Minibinder design against a Campylobacterales ImmA/IrrE family metallo-endopeptidase

The site on this ImmA/IrrE family metallo-endopeptidase from Campylobacterales posed a problem of mixed chemistry. Its largely helical surface placed methionine, leucine and phenylalanine beside arginine, lysine and glutamate, so a binder had to shield nonpolar groups from water without leaving buried charges unpaired.

Target sequence: MKNYEKLKGFTVDASSLLKMLKKSGHNITIPIDVKQIIEILDIPVEFKPDFKKAKITGSISLKDGDLKIWINPLMNQTEERKRFTMAHELGHFMLQLAPTFKDKDYVDETITYNRDENWSLDEMMANRFAAELLMPEEYIKEEYNNIMSGNDKNNIVEKMAKIFKVSVQAMSFRLKGLGYEY

Starting minibinder, 69 residues: MLSNREAMRLLAYYMSRGMWDEAARVLEENPREEILNFILYYPMPDIPDDPGAKRFDDAVDRVLRRLRR

Structure prediction before any mutation:
């Protein structure tokens, strides 16, 4: 029985997933190792180029109970982008596929919008899952306070982005959304 | 005033193409928590040093301060 099958019928947000992993004895530290989390869940992830899918950033499919994540290496050329894309696809599983466990694909294109009427909500929820997984609120608070109590408060967004291994823009919007001054 | 779906579709279109003034206008004309959150969670690479991108960031700050006071 693959570990992701144990989540069938549940909706599990990023905070709950991290708590479950800690309770199972996994060491969760910053930067969050999203690839390790996907492996712990027994979800296959592939990074092989596919020139027939040049405009696709990543995908997740559920077919006959089998999950597969694909991350397009040509569209994810920084580690920060690749980690975000993996977390985004995991978000599709945790929030949208696991609850019903019905066959479905999420194919994420960078240039075109989805024609499904619910696309923007599903994509926003997966993006939120990714941000919350990679930049958990409790760790943001801890690291922000560590830097602000020190002698060098300059470039806090850049410093935190490096620690969490996310883009500067992602960290900036995370701090704005959580109400931190910088 | 656009629906959340219409506004999010336009924002995704404009932000992915670097059309920052157009994105700012959509946000300012639809200053709702759902639209703000869509922007805050939208995955972008580092924003270039571009006056339009700075105006968009300022619009985000203004709407955020209004909605979360």
């Amino acid at each position: 029985m693959k570990n992701y099958e144990k989540l069938k019928g549940f909706t599990v947000d990023a905070s709950s997933l991290l708590k479950m992993l800690k309770k199972s004895g996994h060491n969760i530290t910053i930067p969050i190792d999203v690839k390790q989390i996907i492996e712990i869940l027994d979800i296959p992830v592939e990074f092989k180029p596919d020139f027939k899918k040049a405009k696709i950033t990543g995908s997740i499919s559920l077919k006959d109970g089998d999950l597969k994540i694909w991350i397009n290496p040509l569209m994810n050329q920084t580690e920060e982008r690749k980690r975000f894309t993996m977390a985004h696809e995991l978000g599709h599983f945790m929030l949208q596929l696991a609850p019903t466990f019905k066959d479905k694909d999420y194919v994420d294109e960078t240039i075109t919008y989805n024609r499904d009427e619910n696309w923007s909500l599903d994509e926003m929820m997966a993006n939120r899952f990714a941000a919350e997984l990679l930049m958990p609120e409790e760790y943001i608070k801890e690291e922000y306070n560590n830097i602000m109590s020190g002698n060098d408060k300059n470039n806090i967004v850049e410093k935190m982005a490096k620690i969490f291994k996310v883009s500067v823009q992602a960290m900036s919007f995370r701090l704005k959304g959580l109400g931190y001054e910088y | 005033m656009l629906s959340n779906r219409e506004a999010m579709r336009l924002l995704a279109y404009y932000m992915s193409r670097g059309m920052w003034d157009e994105a700012a206008r959509v946000l300012e004309e639809n200053p709702r928590e759902e639209i703000l959150n869509f922007i805050l969670y939208y995955p972008m690479p580092d924003i270039p040093d571009d006056p339009g991108a700075k105006r968009f960031d300022d619009a985000v700050d203004r709407v955020l301060r209004r909605l979360r006071r």

All structures and outcomes here came from computed predictions, and no affinity was measured. Each variant was made from the best design so far and compared with it. Replacements always refer to the binder.

1. F38L replaced a phenylalanine in binder helix 3 that rested against target M124. Against the target, the variant was predicted to perform far worse than the starting design, and it was dropped. It could not be placed reliably on the target, so its contacts were unknown. Leucine may have been a poor substitute for the broad, flat ring.

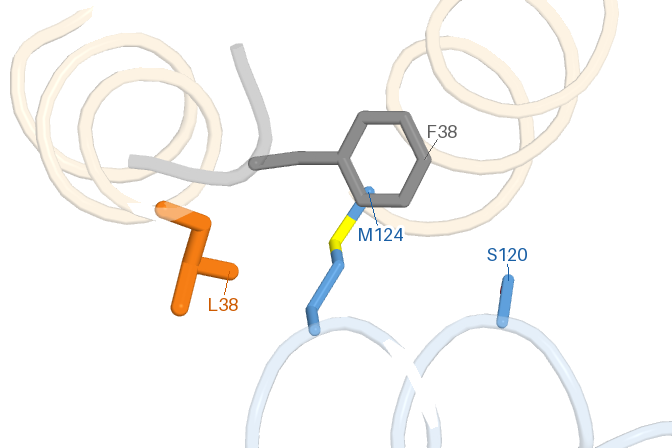
F38L beside target S120 and M124, with the old side chain in gray, the new one in orange and target residues in blue. Throughout, dashed lines are the polar contacts of just the one model drawn; the text counts only contacts that most of the models share.

2. Y41H changed a helix 3 tyrosine that lay against target N127, R128 and A131. Adding it was expected to make binding weaker, so tyrosine stayed. Histidine still met target N127 and R128 but no longer reached A131, suggesting that the smaller, more polar ring filled this space less well.

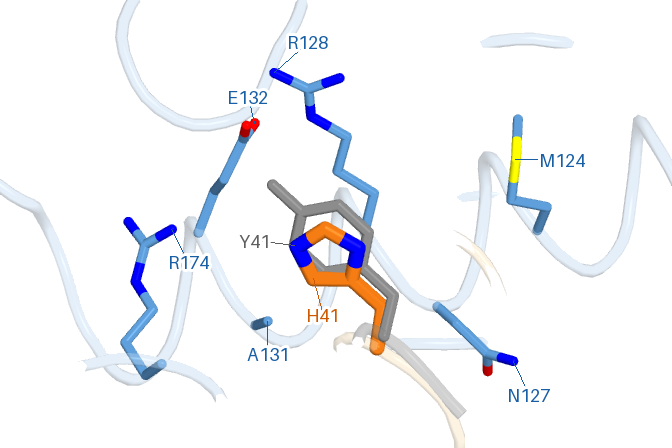
Y41H with target M124, N127, R128, A131, E132 and R174.

3. M44R put a charge in place of a helix 3 methionine that touched target Q169 and F173. The variant showed reduced predicted binding and was set aside. Arginine found no steady partner, and the binder shifted. Its R5 gained a salt bridge to target E117, but its I39 and L40 both left target F173. A charged group was probably ill suited to the surface around that aromatic ring.

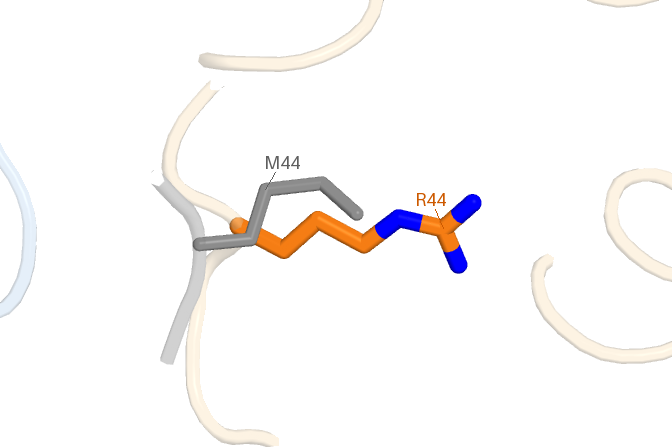
M44R, with the old binder laid onto the new pose and no target residue near enough to draw.

4. N4D/E29R/D46E altered two residues in helices 1 and 2 that had no lasting target contact, plus a loop aspartate that touched target V168 and hydrogen-bonded to its backbone. With these replacements, the binder was expected to bind less tightly, and none was kept. No dependable binding geometry emerged, so the loss could not be traced to any one contact or replacement.

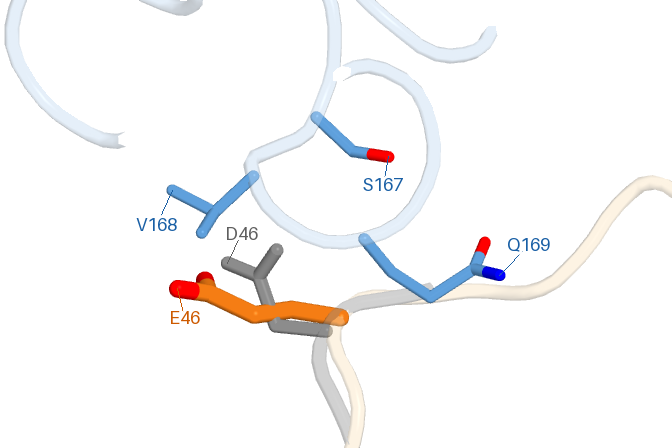
D46E near target S167, V168 and Q169, with the variant laid onto the earlier design's pose.

5. L40M exchanged a helix 3 leucine that sat against target F173. Relative to the best design so far, it weakened the modelled association, and leucine remained. The variant's position on the target was uncertain, so contacts offered no explanation. One possibility is that flexible methionine fitted the ring less snugly than branched leucine.

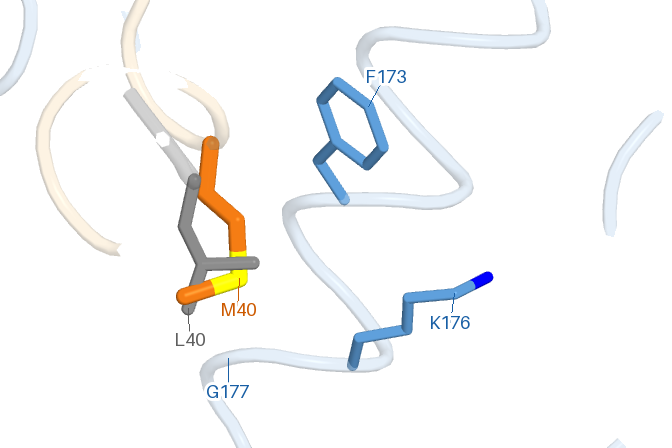
L40M with target F173, K176 and G177.

6. I47L/F56L/L64V changed a loop isoleucine touching target Q169, a helix 4 phenylalanine with no steady target contact, and a helix 4 leucine against target K176. The variant was predicted to perform better and became the best design so far. Binder L47 reached target F173 as well as Q169, L56 still had no steady partner, and V64 stayed against target K176. The pose shifted, with binder Y41 gaining contact with target M124 and hydrogen bonds to N127 and R174, while binder I39 and P43 lost contacts. Better seating of Y41 may have helped, but no single replacement could be credited.

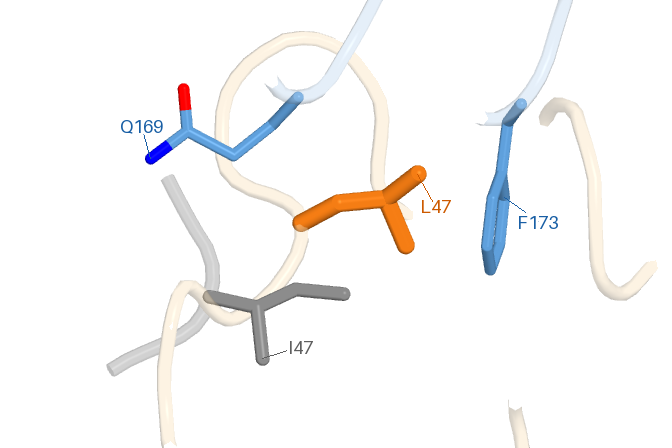
I47L with target Q169 and F173, the old binder laid onto the new pose.

7. L40Q/Y41R/L47K replaced two leucines that touched target F173, along with the tyrosine that met target M124, N127, R128, A131 and R174. Adding them was expected to make binding far weaker, and all were discarded. The complex had no trustworthy arrangement. Loss of nonpolar surface and new positive charge near target R128 and R174 were plausible causes, though the three effects could not be separated.

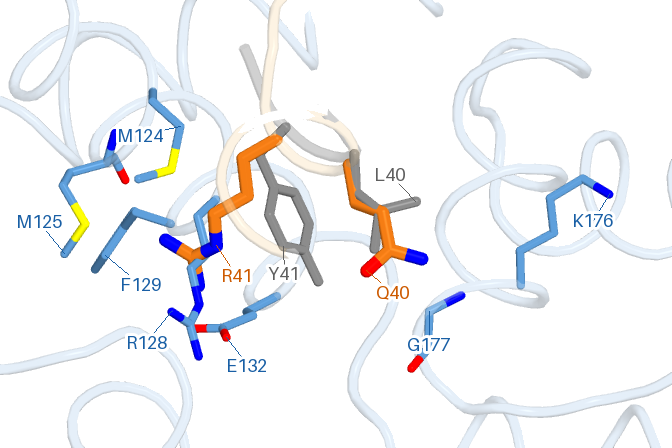
Y41R and L40Q near target M124, R128, E132, K176 and G177, with the variant laid onto the earlier design's pose.

8. I39V shortened a helix 3 isoleucine that only grazed target F173. The variant showed improved predicted binding and was carried forward. Valine, smaller by one carbon, made similarly marginal contact with that ring, so the contacts did not explain the gain.

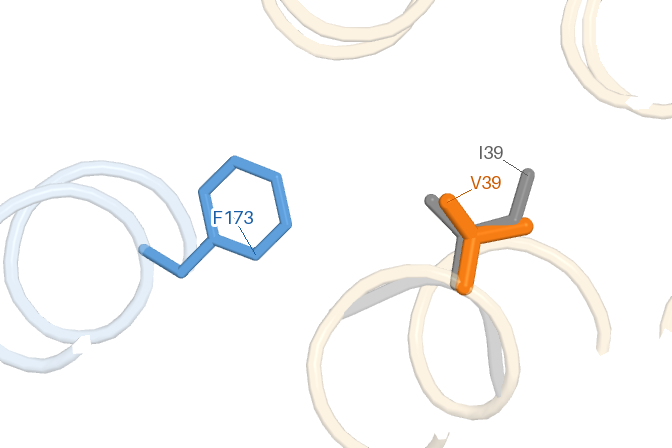
I39V beside target F173.

9. Y41F removed the hydroxyl from the tyrosine that lay against target M124, N127, R128 and A131 and hydrogen-bonded to R174. With Y41F, the binder was expected to bind about as tightly, and tyrosine was retained. Phenylalanine kept the ring contacts and the backbone hydrogen bond to target N127, but not the bond to R174. Together with the histidine result, this suggested that a large, mostly nonpolar ring mattered more than the hydroxyl.

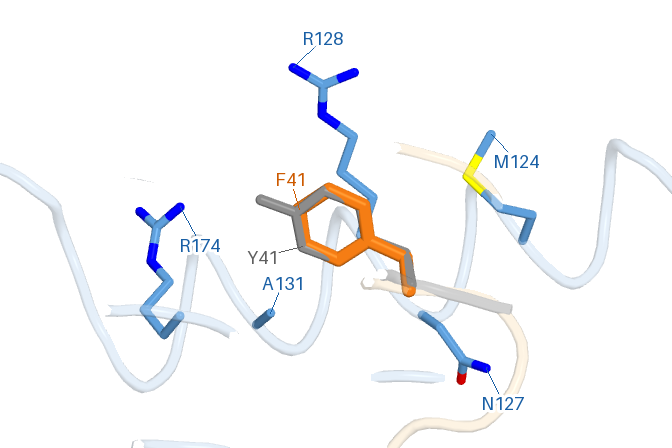
Y41F with target M124, N127, R128, A131 and R174.

10. R68Q replaced an arginine near the binder's C terminus that hydrogen-bonded to the backbone of target G177. Relative to the best design so far, it greatly weakened the predicted association and was dropped. Glutamine merely brushed target G179. The pose moved, separating binder Y41 from target R174 and binder Y42 from target S120 and M124. The longer arginine may have helped hold this design's orientation.

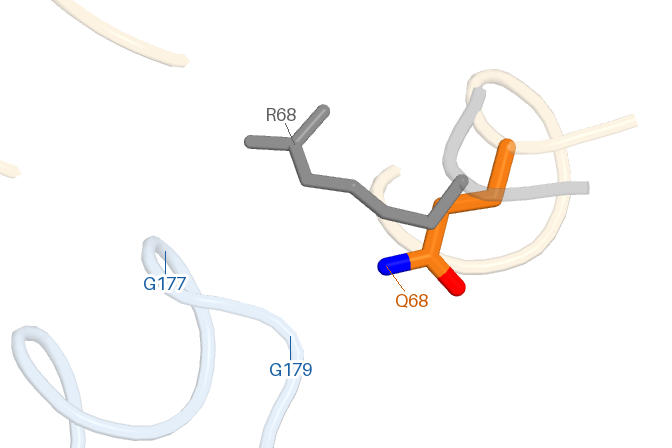
R68Q with target G177 and G179.

11. F38I put isoleucine in place of the helix 3 ring that touched target M124. Against the target, the variant was predicted to perform far worse, so phenylalanine stayed. Isoleucine still touched target M124, but the binder moved, and its Y41 lost target M124 and R174. As with leucine, a branched aliphatic group apparently could not provide the ring's size and shape.

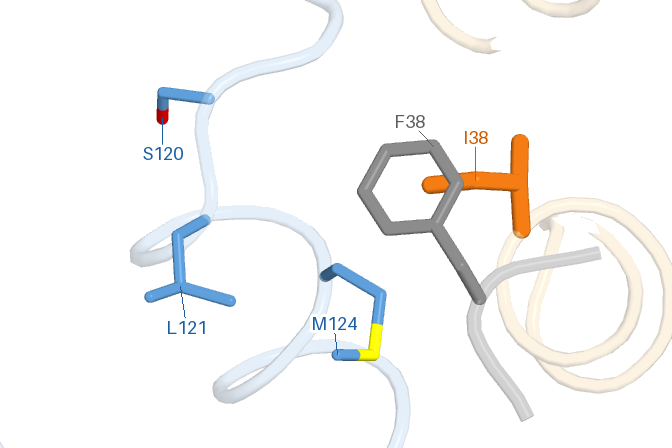
F38I with target S120, L121 and M124.

12. D57L replaced a helix 4 aspartate that formed a salt bridge with target K176. Adding it was expected to make binding tighter, and it joined the best design so far. Leucine nestled against target S172, F173 and K176. Binder M8 and L40 also gained contacts with target L121 and G177, respectively, while binder M44 and P45 lost some. Covering the phenylalanine ring and the lysine's hydrocarbon stem probably outweighed the salt bridge, since surface ion pairs compete with water.

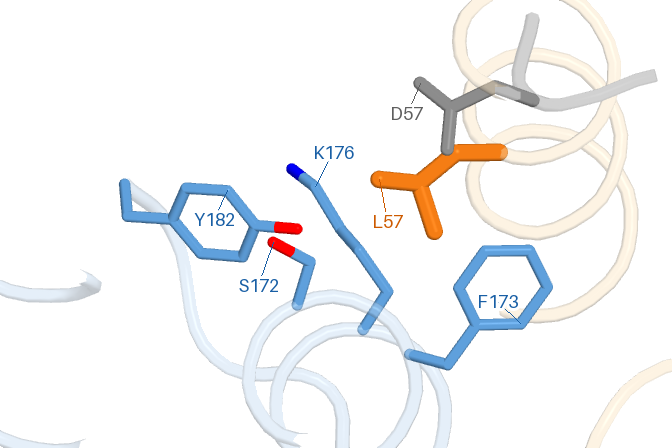
D57L with target S172, F173, K176 and Y182.

13. L57F enlarged that leucine, which touched target S172, F173 and K176. The variant showed essentially unchanged predicted binding, and leucine was kept. Phenylalanine held target F173 and K176 but lost S172, with other gains and a loss elsewhere. The position seemed to favor nonpolar character without rewarding extra bulk.

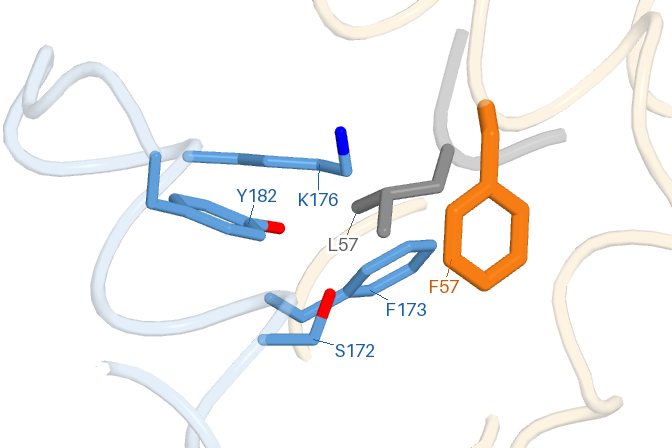
L57F with target S172, F173, K176 and Y182.

14. N37L/P48V/V64F changed three residues with only glancing contacts: the helix 3 asparagine near target M124 and R128, the loop proline near target Q169, and the helix 4 valine near target K176, G177 and G179. With them, the binder was expected to bind far less tightly, and none was retained. Binder F64 met target K176, G179 and E181 in a shifted pose, while L37 and V48 skimmed target G177 and F173, respectively. Binder M8 and F38 both lost target L121. The new contacts may have come at the expense of better ones, though no replacement was isolated as the cause.

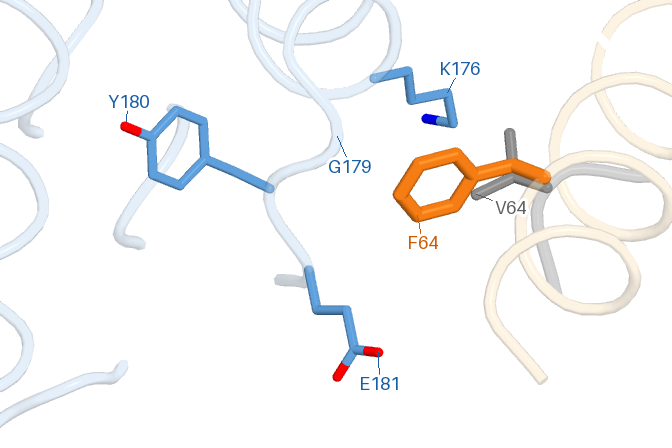
V64F with target K176, G179, Y180 and E181, the old binder laid onto the new pose.

15. Y42V replaced a helix 3 tyrosine that lay against target S120 and M124 and whose backbone hydrogen-bonded to target N127. Relative to the best design so far, it greatly weakened the computed association and was rejected. Valine kept the hydrogen bond and target M124 but lost S120, and binder Y41 came away from target M124. Valine was probably too small to cover this surface.

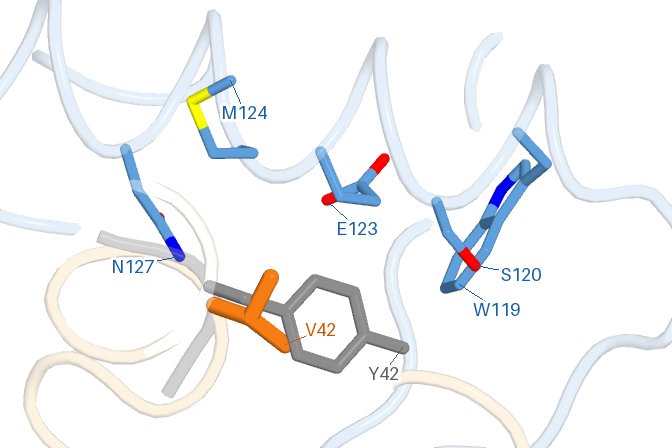
Y42V with target W119, S120, E123, M124 and N127.

16. Y42N put a short amide in place of the same ring over target S120 and M124. The variant was predicted to perform far worse, and tyrosine stayed. Asparagine made only faint contact with target M124 and N127, while binder M8 and F38 lost target L121. Polarity alone apparently could not stand in for the ring.

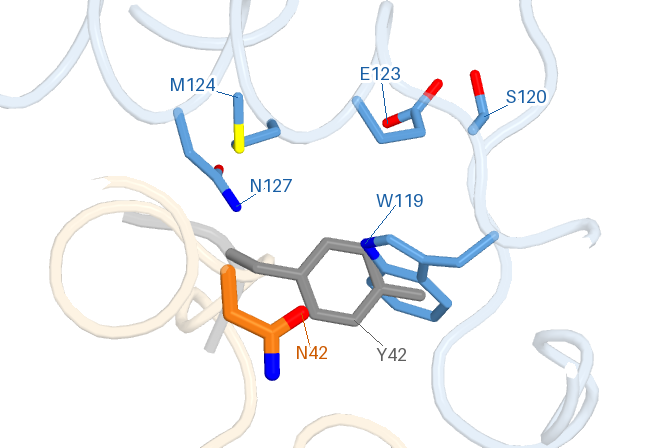
Y42N with target W119, S120, E123, M124 and N127.

17. Y42Q substituted a longer amide for the tyrosine against target S120 and M124. Adding it was expected to make binding far weaker, and it was not kept. Glutamine scarcely reached target W119 and N127, and the pose shifted, costing binder R5, M8 and F38 contacts. All three replacements here pointed to a need for the broad aromatic surface.

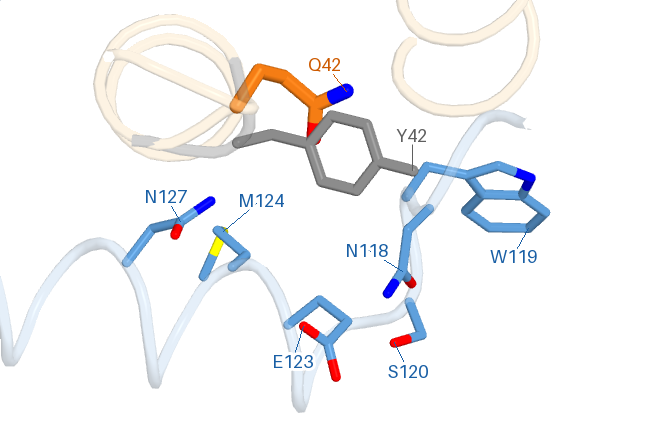
Y42Q with target N118, W119, S120, E123, M124 and N127.

The best design overall carried I39V/I47L/F56L/D57L/L64V. It was predicted to bind far better than the starting design, and its interface was modelled with confidence.

Final sequence: MLSNREAMRLLAYYMSRGMWDEAARVLEENPREEILNFVLYYPMPDLPDDPGAKRLLDAVDRVVRRLRR

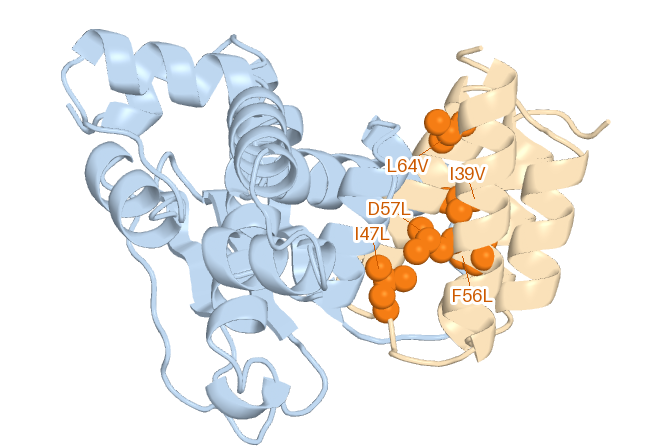
The final complex, with the target in pale blue, the binder in pale orange and side chains that differ from the start as orange spheres.

The predictions favored an aromatic cluster on binder helix 3, with F38, Y41 and Y42 covering the target surface from S120 to A131 and all touching target M124. Positions 38 and 42 did far better with their rings than with any smaller residue tried, while position 41 accepted tyrosine or phenylalanine. A second, nonpolar cluster of binder L40, L47, L56 and L57 surrounded target F173, and phenylalanine served about as well as leucine at 57. Binder M44 lay against target F84, A131 and A170, and valine was preferred to isoleucine at binder position 39 for no evident structural reason.

Salt bridges completed the final model, joining binder R5 and R9 to target E117, binder D46 to target R81, binder D61 to target K176, and binder R65 to target E181, though none was tested alone. Arginine was strongly favored over glutamine at binder position 68, even though it was not among the final model's steady contacts. The predictions argued against shrinking the aromatic rings, exchanging L40 for methionine, or placing charged side chains against target F173.